Q: The target is an ATP-dependent metallopeptidase of the FtsH/Yme1/Tma family from Marinobacter.

Target sequence: MTAPNEPGDRKPSDSPKPAIPNQYSFLWLSAAIFLMVLWLQDSGQPKLQVLAYSEFKTAVINGQVAAVTLKDERITGQFSDADAGFQTIRPPMEDPVLLNLLEEADVTISATPSGLPGGKS

Starting minibinder: PPSPEEKAKLIEMLMEQLEAQKKKNDAILDATADLFGAIIDEIDPDDIDAIAFVKGQYAFLVVKFNKELNEYYKKIIDLQ

Predicted structure:
Amino acid sequence: MTAPNEPGDRKPSDSPKPAIPNQYSFLWLSAAIFLMVLWLQDSGQPKLQVLAYSEFKTAVINGQVAAVTLKDERITGQFSDADAGFQTIRPPMEDPVLLNLLEEADVTISATPSGLPGGKS
Amino acid sequence: PPSPEEKAKLIEMLMEQLEAQKKKNDAILDATADLFGAIIDEIDPDDIDAIAFVKGQYAFLVVKFNKELNEYYKKIIDLQ
């Protein structure tokens, strides 16, 4: 009355030759993808550091800025001694000291055309 | 110290970076989930440890990417 069902399921296996190596290969593949995603996320993504305008000017005075791009509402740029960029606001009024600071610090200056008549002199 | 108007613009810049990072993270996580799902489909369903390993890798990435986004939230709160 016992159910003596030896499941005589000696599974001769349905993939006798490379199933186990293939399965471990898939685990190695997932580990490689995992490490690649970690590396790309950690190293390949320079973020623009957000600076207040006064912090930006201090960085220029300290010689920490290599290049800037002047846009309508923002200034973006690159630091001298890091593989990193920054972004700051452009003040609503012209800052006459800014260009002198940039020139004294030997900063490379670019301007991005806004599509407005920027040649307004 | 930044004016309230300058703080608002700095927060807007941080929010833009947060949204861009979140969009990039979501794209990476979606592609990774598709790849890991395909890998899991090739694993013997009875090998629960192998399946858990792949799922654990994905869960780790989700936690790590969310911690990165939290750094943006902290910077925004600190400006307020």
């Amino acid at each position: 009355m016992t159910a003596p069902n030896e499941p005589g399921d000696r599974k001769p296996s349905d993939s006798p030759k490379p199933a186990i190596p293939n399965q471990y290969s898939f685990l190695w593949l997932s580990a490689a993808i995992f490490l690649m995603v970690l590396w790309l996320q950690d190293s390949g993504q320079p973020k623009l550091q957000v600076l207040a305008y006064s912090e930006f000017k201090t960085a220029v005075i300290n010689g920490q800025v290599a290049a800037v791009t002047l846009k309508d509402e923002r200034i973006t740029g690159q630091f001298s001694d890091a593989d990193a960029g920054f972004q700051t606001i452009r003040p609503p009024m012209e800052d006459p000291v800014l260009l002198n600071l940039l020139e004294e610090a030997d900063v490379t200056i670019s301007a991005t055309p806004s599509g407005l008549p920027g040649g307004k002199s | 110290p930044p004016s309230p108007e300058e703080k608002a613009k700095l927060i807007e810049m941080l929010m833009e970076q947060l949204e861009a990072q979140k969009k990039k993270n979501d794209a990476i996580l979606d592609a990774t989930a598709d790849l890991f799902g395909a890998i899991i489909d090739e694993i013997d369903p009875d090998d629960i440890d192998a399946i858990a390993f792949v799922k654990g890798q994905y869960a780790f990435l989700v936690v790590k990417f969310n911690k990165e986004l939290n750094e943006y939230y902290k910077k925004i709160i600190d400006l307020q």

A: Every structure and binding effect here, however plausible, is computed rather than measured.

Q: What does E16K/E68Y do to the binder?

A: It is predicted to destabilize the complex severely. In the parent sequence, E16 forms a salt bridge with target R74, and E68 hydrogen-bonds to target Q41. The variant has no reliable modelled placement. Lysine may repel the arginine, though its effect cannot be separated from the tyrosine's.

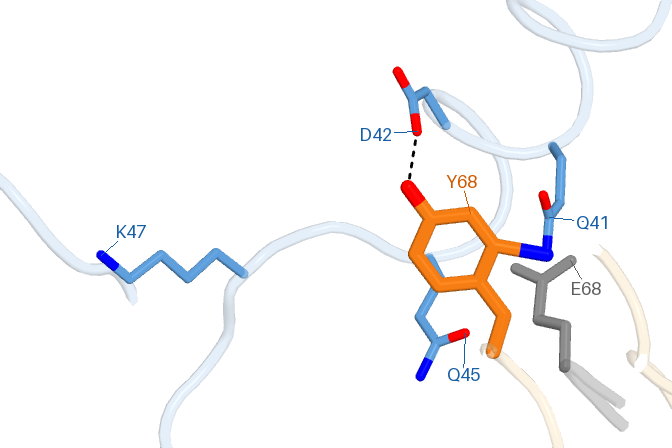
Binder E68Y near target Q41, D42, Q45 and K47, with the old side chain gray, the new one orange and target residues blue. Throughout, dashed lines are the polar contacts of just the one model drawn; only those that persist from model to model count as bonds in the text.

Q: What about F36A/E42H?

A: It ranks far worse. Binder F36 lies against S30, I33 and F34 of a target helix, with E42 against target F26. The new contacts are uncertain, but alanine probably leaves that largely hydrophobic patch uncovered.

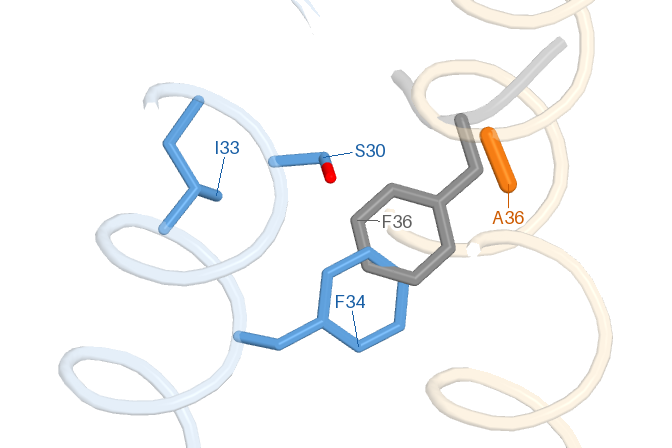
Binder F36A beside target S30, I33 and F34.

Q: And I43F/F65W?

A: The pair is predicted to be tolerated, without benefit, so the parent sequence stays. Where I43 only grazes the target, F43 rests on its Q23, F26 and L27. Binder K64 also gains a salt bridge to target D42. However, W65 has less contact with target Q41 than F65 does, and binder E68 loses its hydrogen bond there. Gains and losses may cancel.

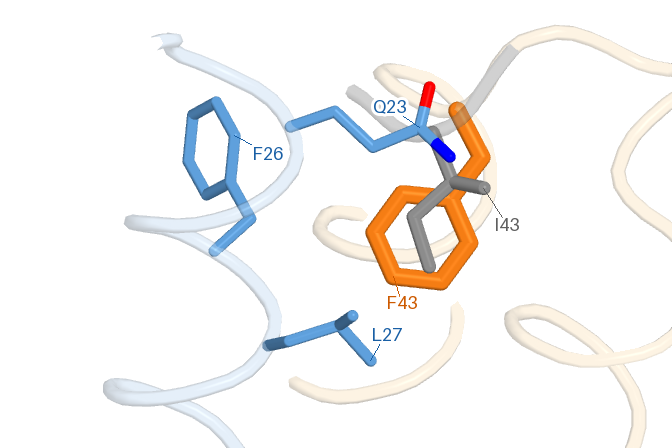
Binder I43F with target Q23, F26 and L27, the old binder overlaid on the new pose.

Q: How does E6Y/E42A/F65L fare?

A: It is predicted to bind more weakly. Y6 keeps the glutamate's hydrogen bond to the target's Y53 backbone and adds one to the I89 backbone, while A42 and L65 still meet target F26 and Q41, respectively. The cost may lie elsewhere, as binder L61 loses hydrophobic contact with target F34 and L38.

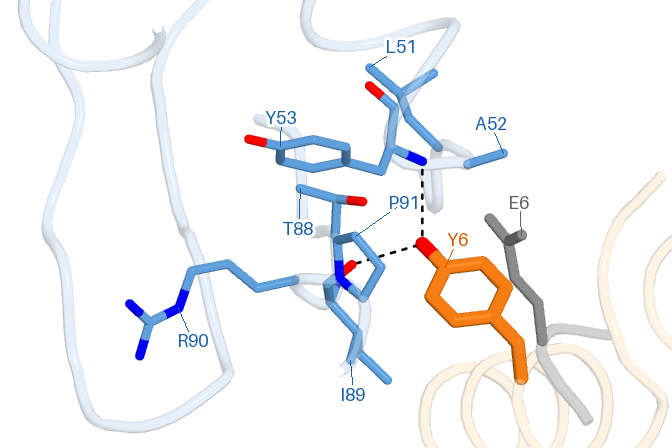
Binder E6Y among target residues including A52, Y53 and I89.

Q: What happens with E16R/Q57R?

A: The variant ranks far worse and cannot be placed with confidence. E16R puts a positive charge where the parent sequence pairs with target R74. Binder Q57 hydrogen-bonds to target S30 and lies against F34, a site that may not accommodate a long, charged arginine.

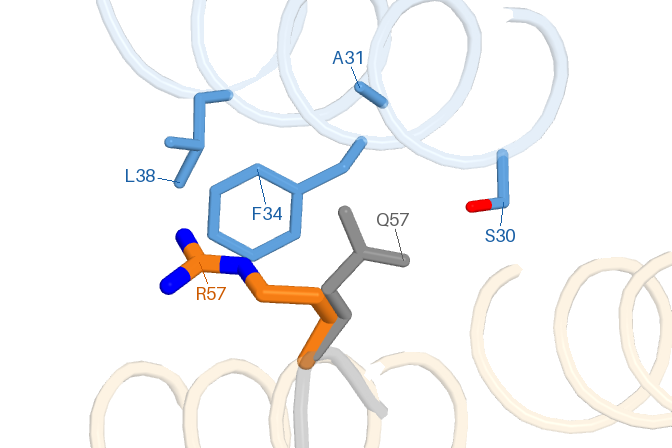
Binder Q57R near target S30, A31, F34 and L38, the variant overlaid on the earlier pose.

Q: And V54A/L61F?

A: This is predicted to be very damaging, leaving no dependable binding geometry. Binder V54 normally touches target S30, and L61 nestles among target F34, V37 and L38. Both replacements are hydrophobic, so shape is the likelier problem: alanine may leave a gap, or phenylalanine may crowd the helix.

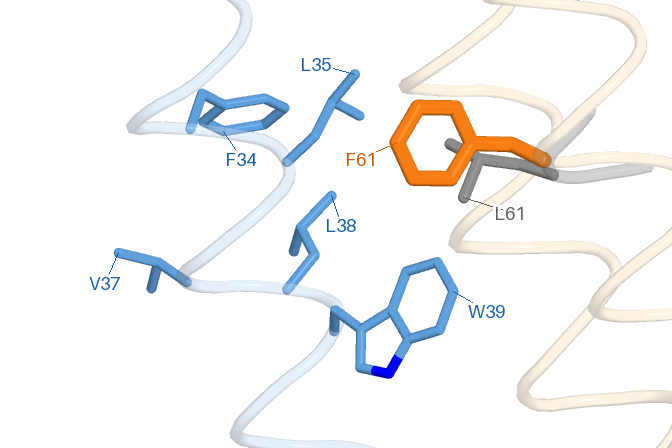
Binder L61F beside target residues including F34, V37 and L38.

Q: What comes of M13Q/Q17K?

A: Much weaker binding is predicted. Binder M13 sits among target V50, R74, Q87, T88 and I89, while Q17 hydrogen-bonds to the target's L48 backbone. The variant's arrangement is unresolved, but a polar amide may fill methionine's niche poorly, and lysine cannot accept hydrogen bonds as glutamine can.

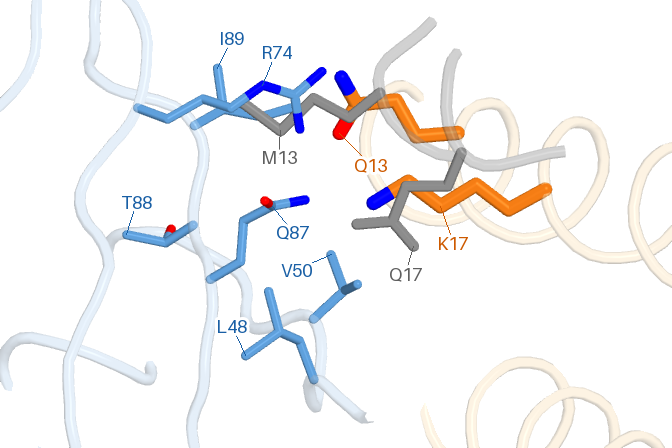
Binder M13Q/Q17K with target L48, V50, R74, Q87, T88 and I89.

Q: What about L10M/L14Y?

A: It ranks better and becomes the parent sequence. M10 retains leucine's contacts with target V50 and A52 and also reaches L51. Y14 stays against target V50 and adds a hydrogen bond to its backbone. Elsewhere, binder K24 gains one to the target's L40 backbone. Fuller coverage of the target strand plausibly helps, though neither substitution is tested alone.

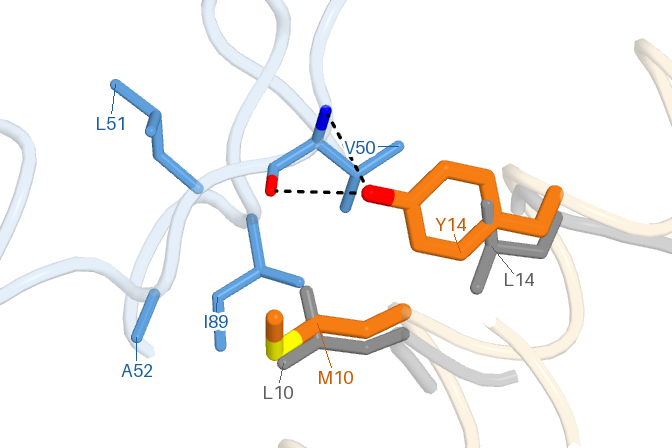
Binder L10M/L14Y with target V50, L51, A52 and I89.

Q: How does Y14D/Q21F/F65D compare?

A: It is predicted to destabilize the complex greatly, and no trustworthy pose emerges. In the parent sequence, Y14 covers target V50, F65 rests on target Q41, and Q21 only brushes target K47. Exchanging both aromatic rings for short, charged aspartates probably sacrifices packing.

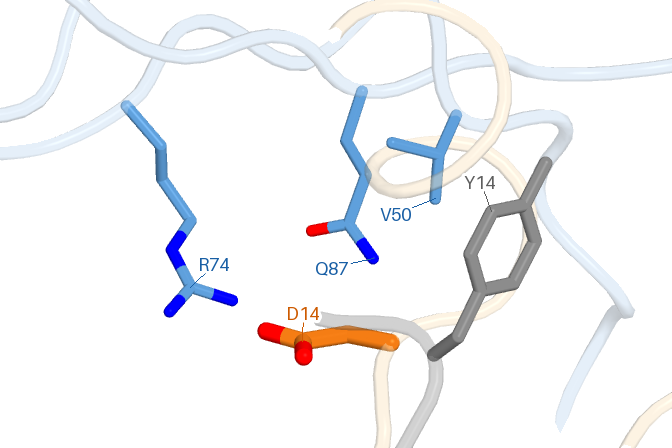
Binder Y14D near target V50, R74 and Q87, the variant overlaid on the earlier pose.

Q: And I28L/I43L?

A: This variant is predicted to bind more tightly and is carried forward. Binder position 28 trades contact with target V37 for L40 and Q41, and L43 settles against target Q23 and L27, which isoleucine only skims. Hydrogen bonds also form from binder N25 to target Q41 and from the binder's D44 backbone to target Q23. Leucine branches farther from the backbone, which may improve the fit.

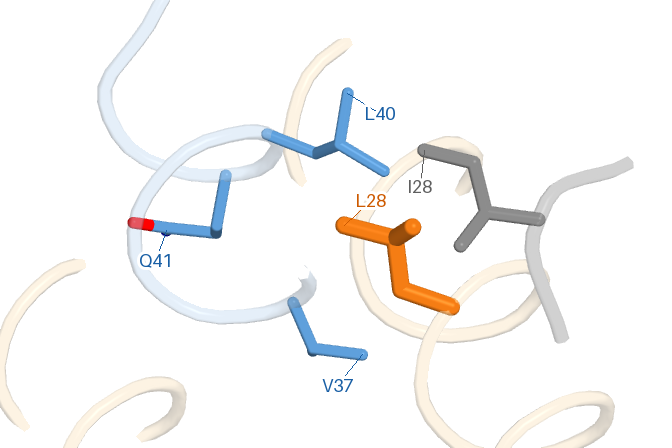
Binder I28L beside target V37, L40 and Q41.

Q: What does E6L/D41Y do?

A: It ranks far worse. Binder E6 touches target A52 and I89 and hydrogen-bonds to the Y53 backbone. L6 holds no lasting contact, and binder M10 loses target L51 and A52. Since binder position 41 makes no steady contact either way, losing the glutamate anchor is the likelier cause.

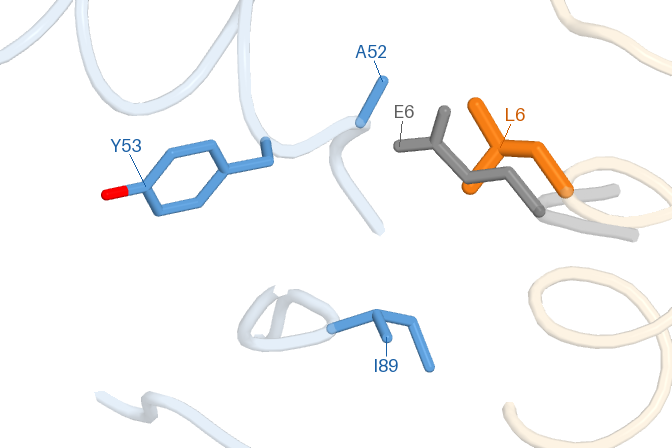
Binder E6L near target A52, Y53 and I89.

Q: What about P1S/K9N/M13L?

A: It is predicted to stabilize the complex and becomes the parent sequence. The substituted sites explain little: position 1 stays free of the target, N9 still meets target I89, and L13 keeps methionine's partners. The gain may be indirect, since binder E6 now hydrogen-bonds to target S54 and binder E12 forms a salt bridge with target R74. Some contacts disappear, including binder Y14's hydrogen bond.

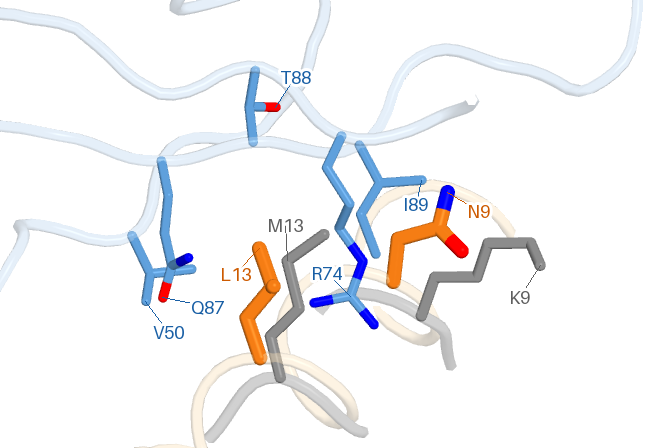
Binder K9N/M13L with target V50, R74, Q87, T88 and I89.

Q: How does Q17E/Q21N/F60L fare?

A: It is predicted to bind far more weakly. E17 keeps a hydrogen bond to target Q87 but loses the one to the L48 backbone, perhaps because glutamate lacks glutamine's donor group. N21 loses glutamine's faint contacts, and L60 gives up phenylalanine's contact with target F34. The binder also shifts, separating its E12 and L13 from target R74.

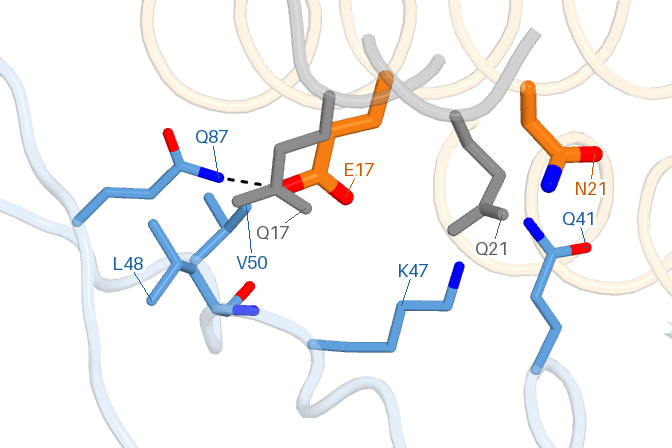
Binder Q17E/Q21N with target Q41, K47, L48, V50 and Q87.

Q: And M10E/D47K?

A: The pair is predicted to be damaging. E10 still lies along target V50, L51 and A52, but brings a negative charge close to target E55. K47 touches target Q23 without aspartate's hydrogen bond. Either the repulsion or the lost bond could be responsible.

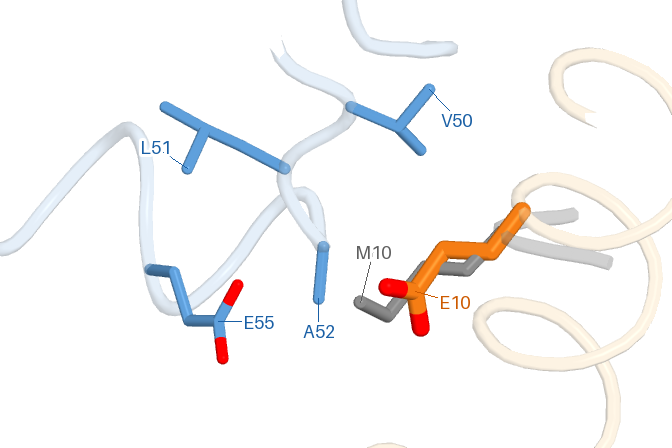
Binder M10E beside target V50, L51, A52 and E55.

Q: What comes of D34S/E68D/K74Q?

A: It ranks about the same and is not kept. Binder positions 34 and 74 have no persistent target contact before or after. The shorter D68 loses the hydrogen bond to target Q41, suggesting that this bond is dispensable.

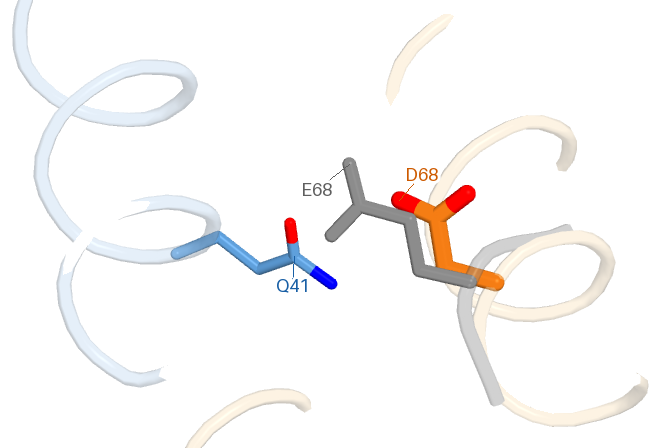
Binder E68D with target Q41, the old binder overlaid on the new pose.

Q: What about L43I/I48D?

A: It is predicted to be tolerated, and the parent sequence stands. Binder position 48 stays off the interface. L43 sits against target Q23 and L27, whereas I43 only grazes F26 and L27. That hints that I28L matters more in the earlier leucine pair, without isolating it.

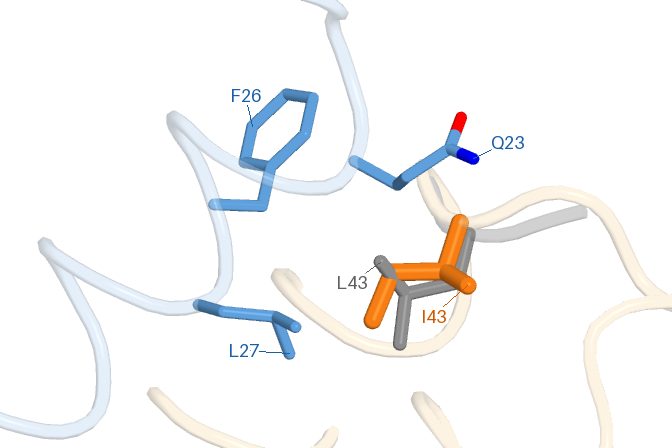
Binder L43I near target Q23, F26 and L27.

Q: How does Y14Q/N25Y/L35G compare?

A: It ranks worse. Y25 preserves the hydrogen bond to target Q41, but Q14 scarcely reaches target V50, and G35 loses leucine's contact with target I33. The binder's D44 backbone also releases target Q23. Reduced hydrophobic coverage is a plausible cause, and glycine may loosen the helix.

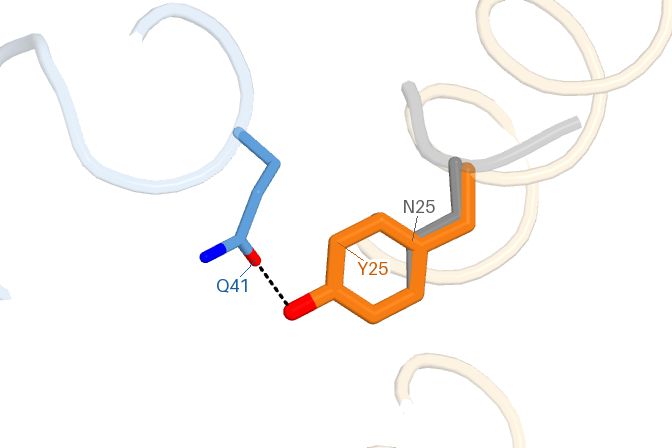
Binder N25Y beside target Q41.

Q: And E42A/E68D?

A: Predicted binding is essentially unchanged, so neither is adopted. A42 touches target F26 as glutamate does, suggesting that charge is unnecessary there. D68 keeps the hydrogen bond to target Q41 this time, despite lying near the like charge of target D42.

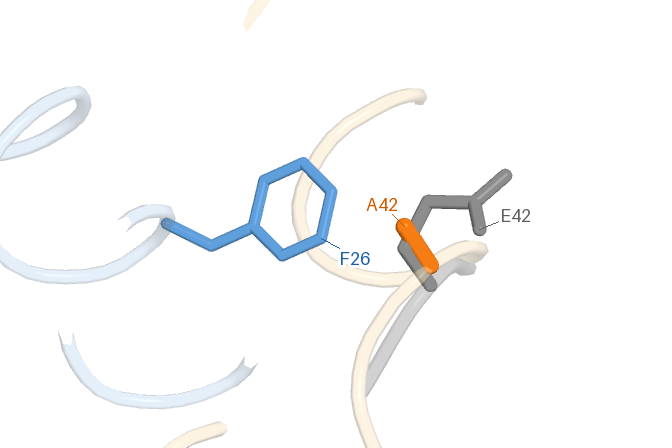
Binder E42A beside target F26.

Q: Which design ranks best overall?

A: The one carrying P1S/K9N/L10M/M13L/L14Y/I28L/I43L ranks far better than the start, and its interface is predicted with confidence.

Final sequence: SPSPEEKANMIELYMEQLEAQKKKNDALLDATADLFGAIIDELDPDDIDAIAFVKGQYAFLVVKFNKELNEYYKKIIDLQ

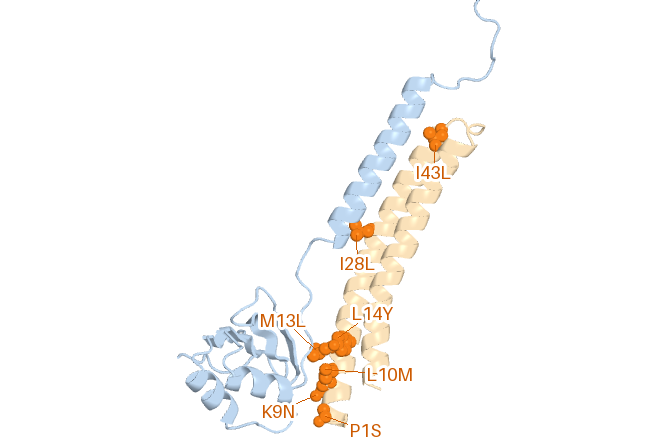
The final complex, with the target pale blue, the binder pale orange and side chains that differ from the start as orange spheres.

Q: What does this target want from a binder?

A: The predictions favor hydrophobic coverage of two surfaces, supported by polar anchors. Because the substitutions come in groups, individual preferences remain inferences.

Around target V50 and I89, they favor sizable uncharged side chains, as in binder M10, L13 and Y14. Nearby, binder E6 and Q17 supply hydrogen bonds to the target backbone, and acidic E12 and E16 pair with target R74.

Along the target helix from Q23 to Q41, they favor binder leucines at 28, 35 and 61, aromatic rings at 36, 60 and 65, and Q57 and D47 as hydrogen-bond partners for target S30 and Q23. Binder positions 42, 43 and 68 allow some variation.

The predictions argue against positive charge facing target R74, negative charge near target E55, and removal of the binder's anchors at 6 and 17. They also disfavor shrinking the side chains that cover target V50, I33 and F34, and possibly adding bulk at binder position 61.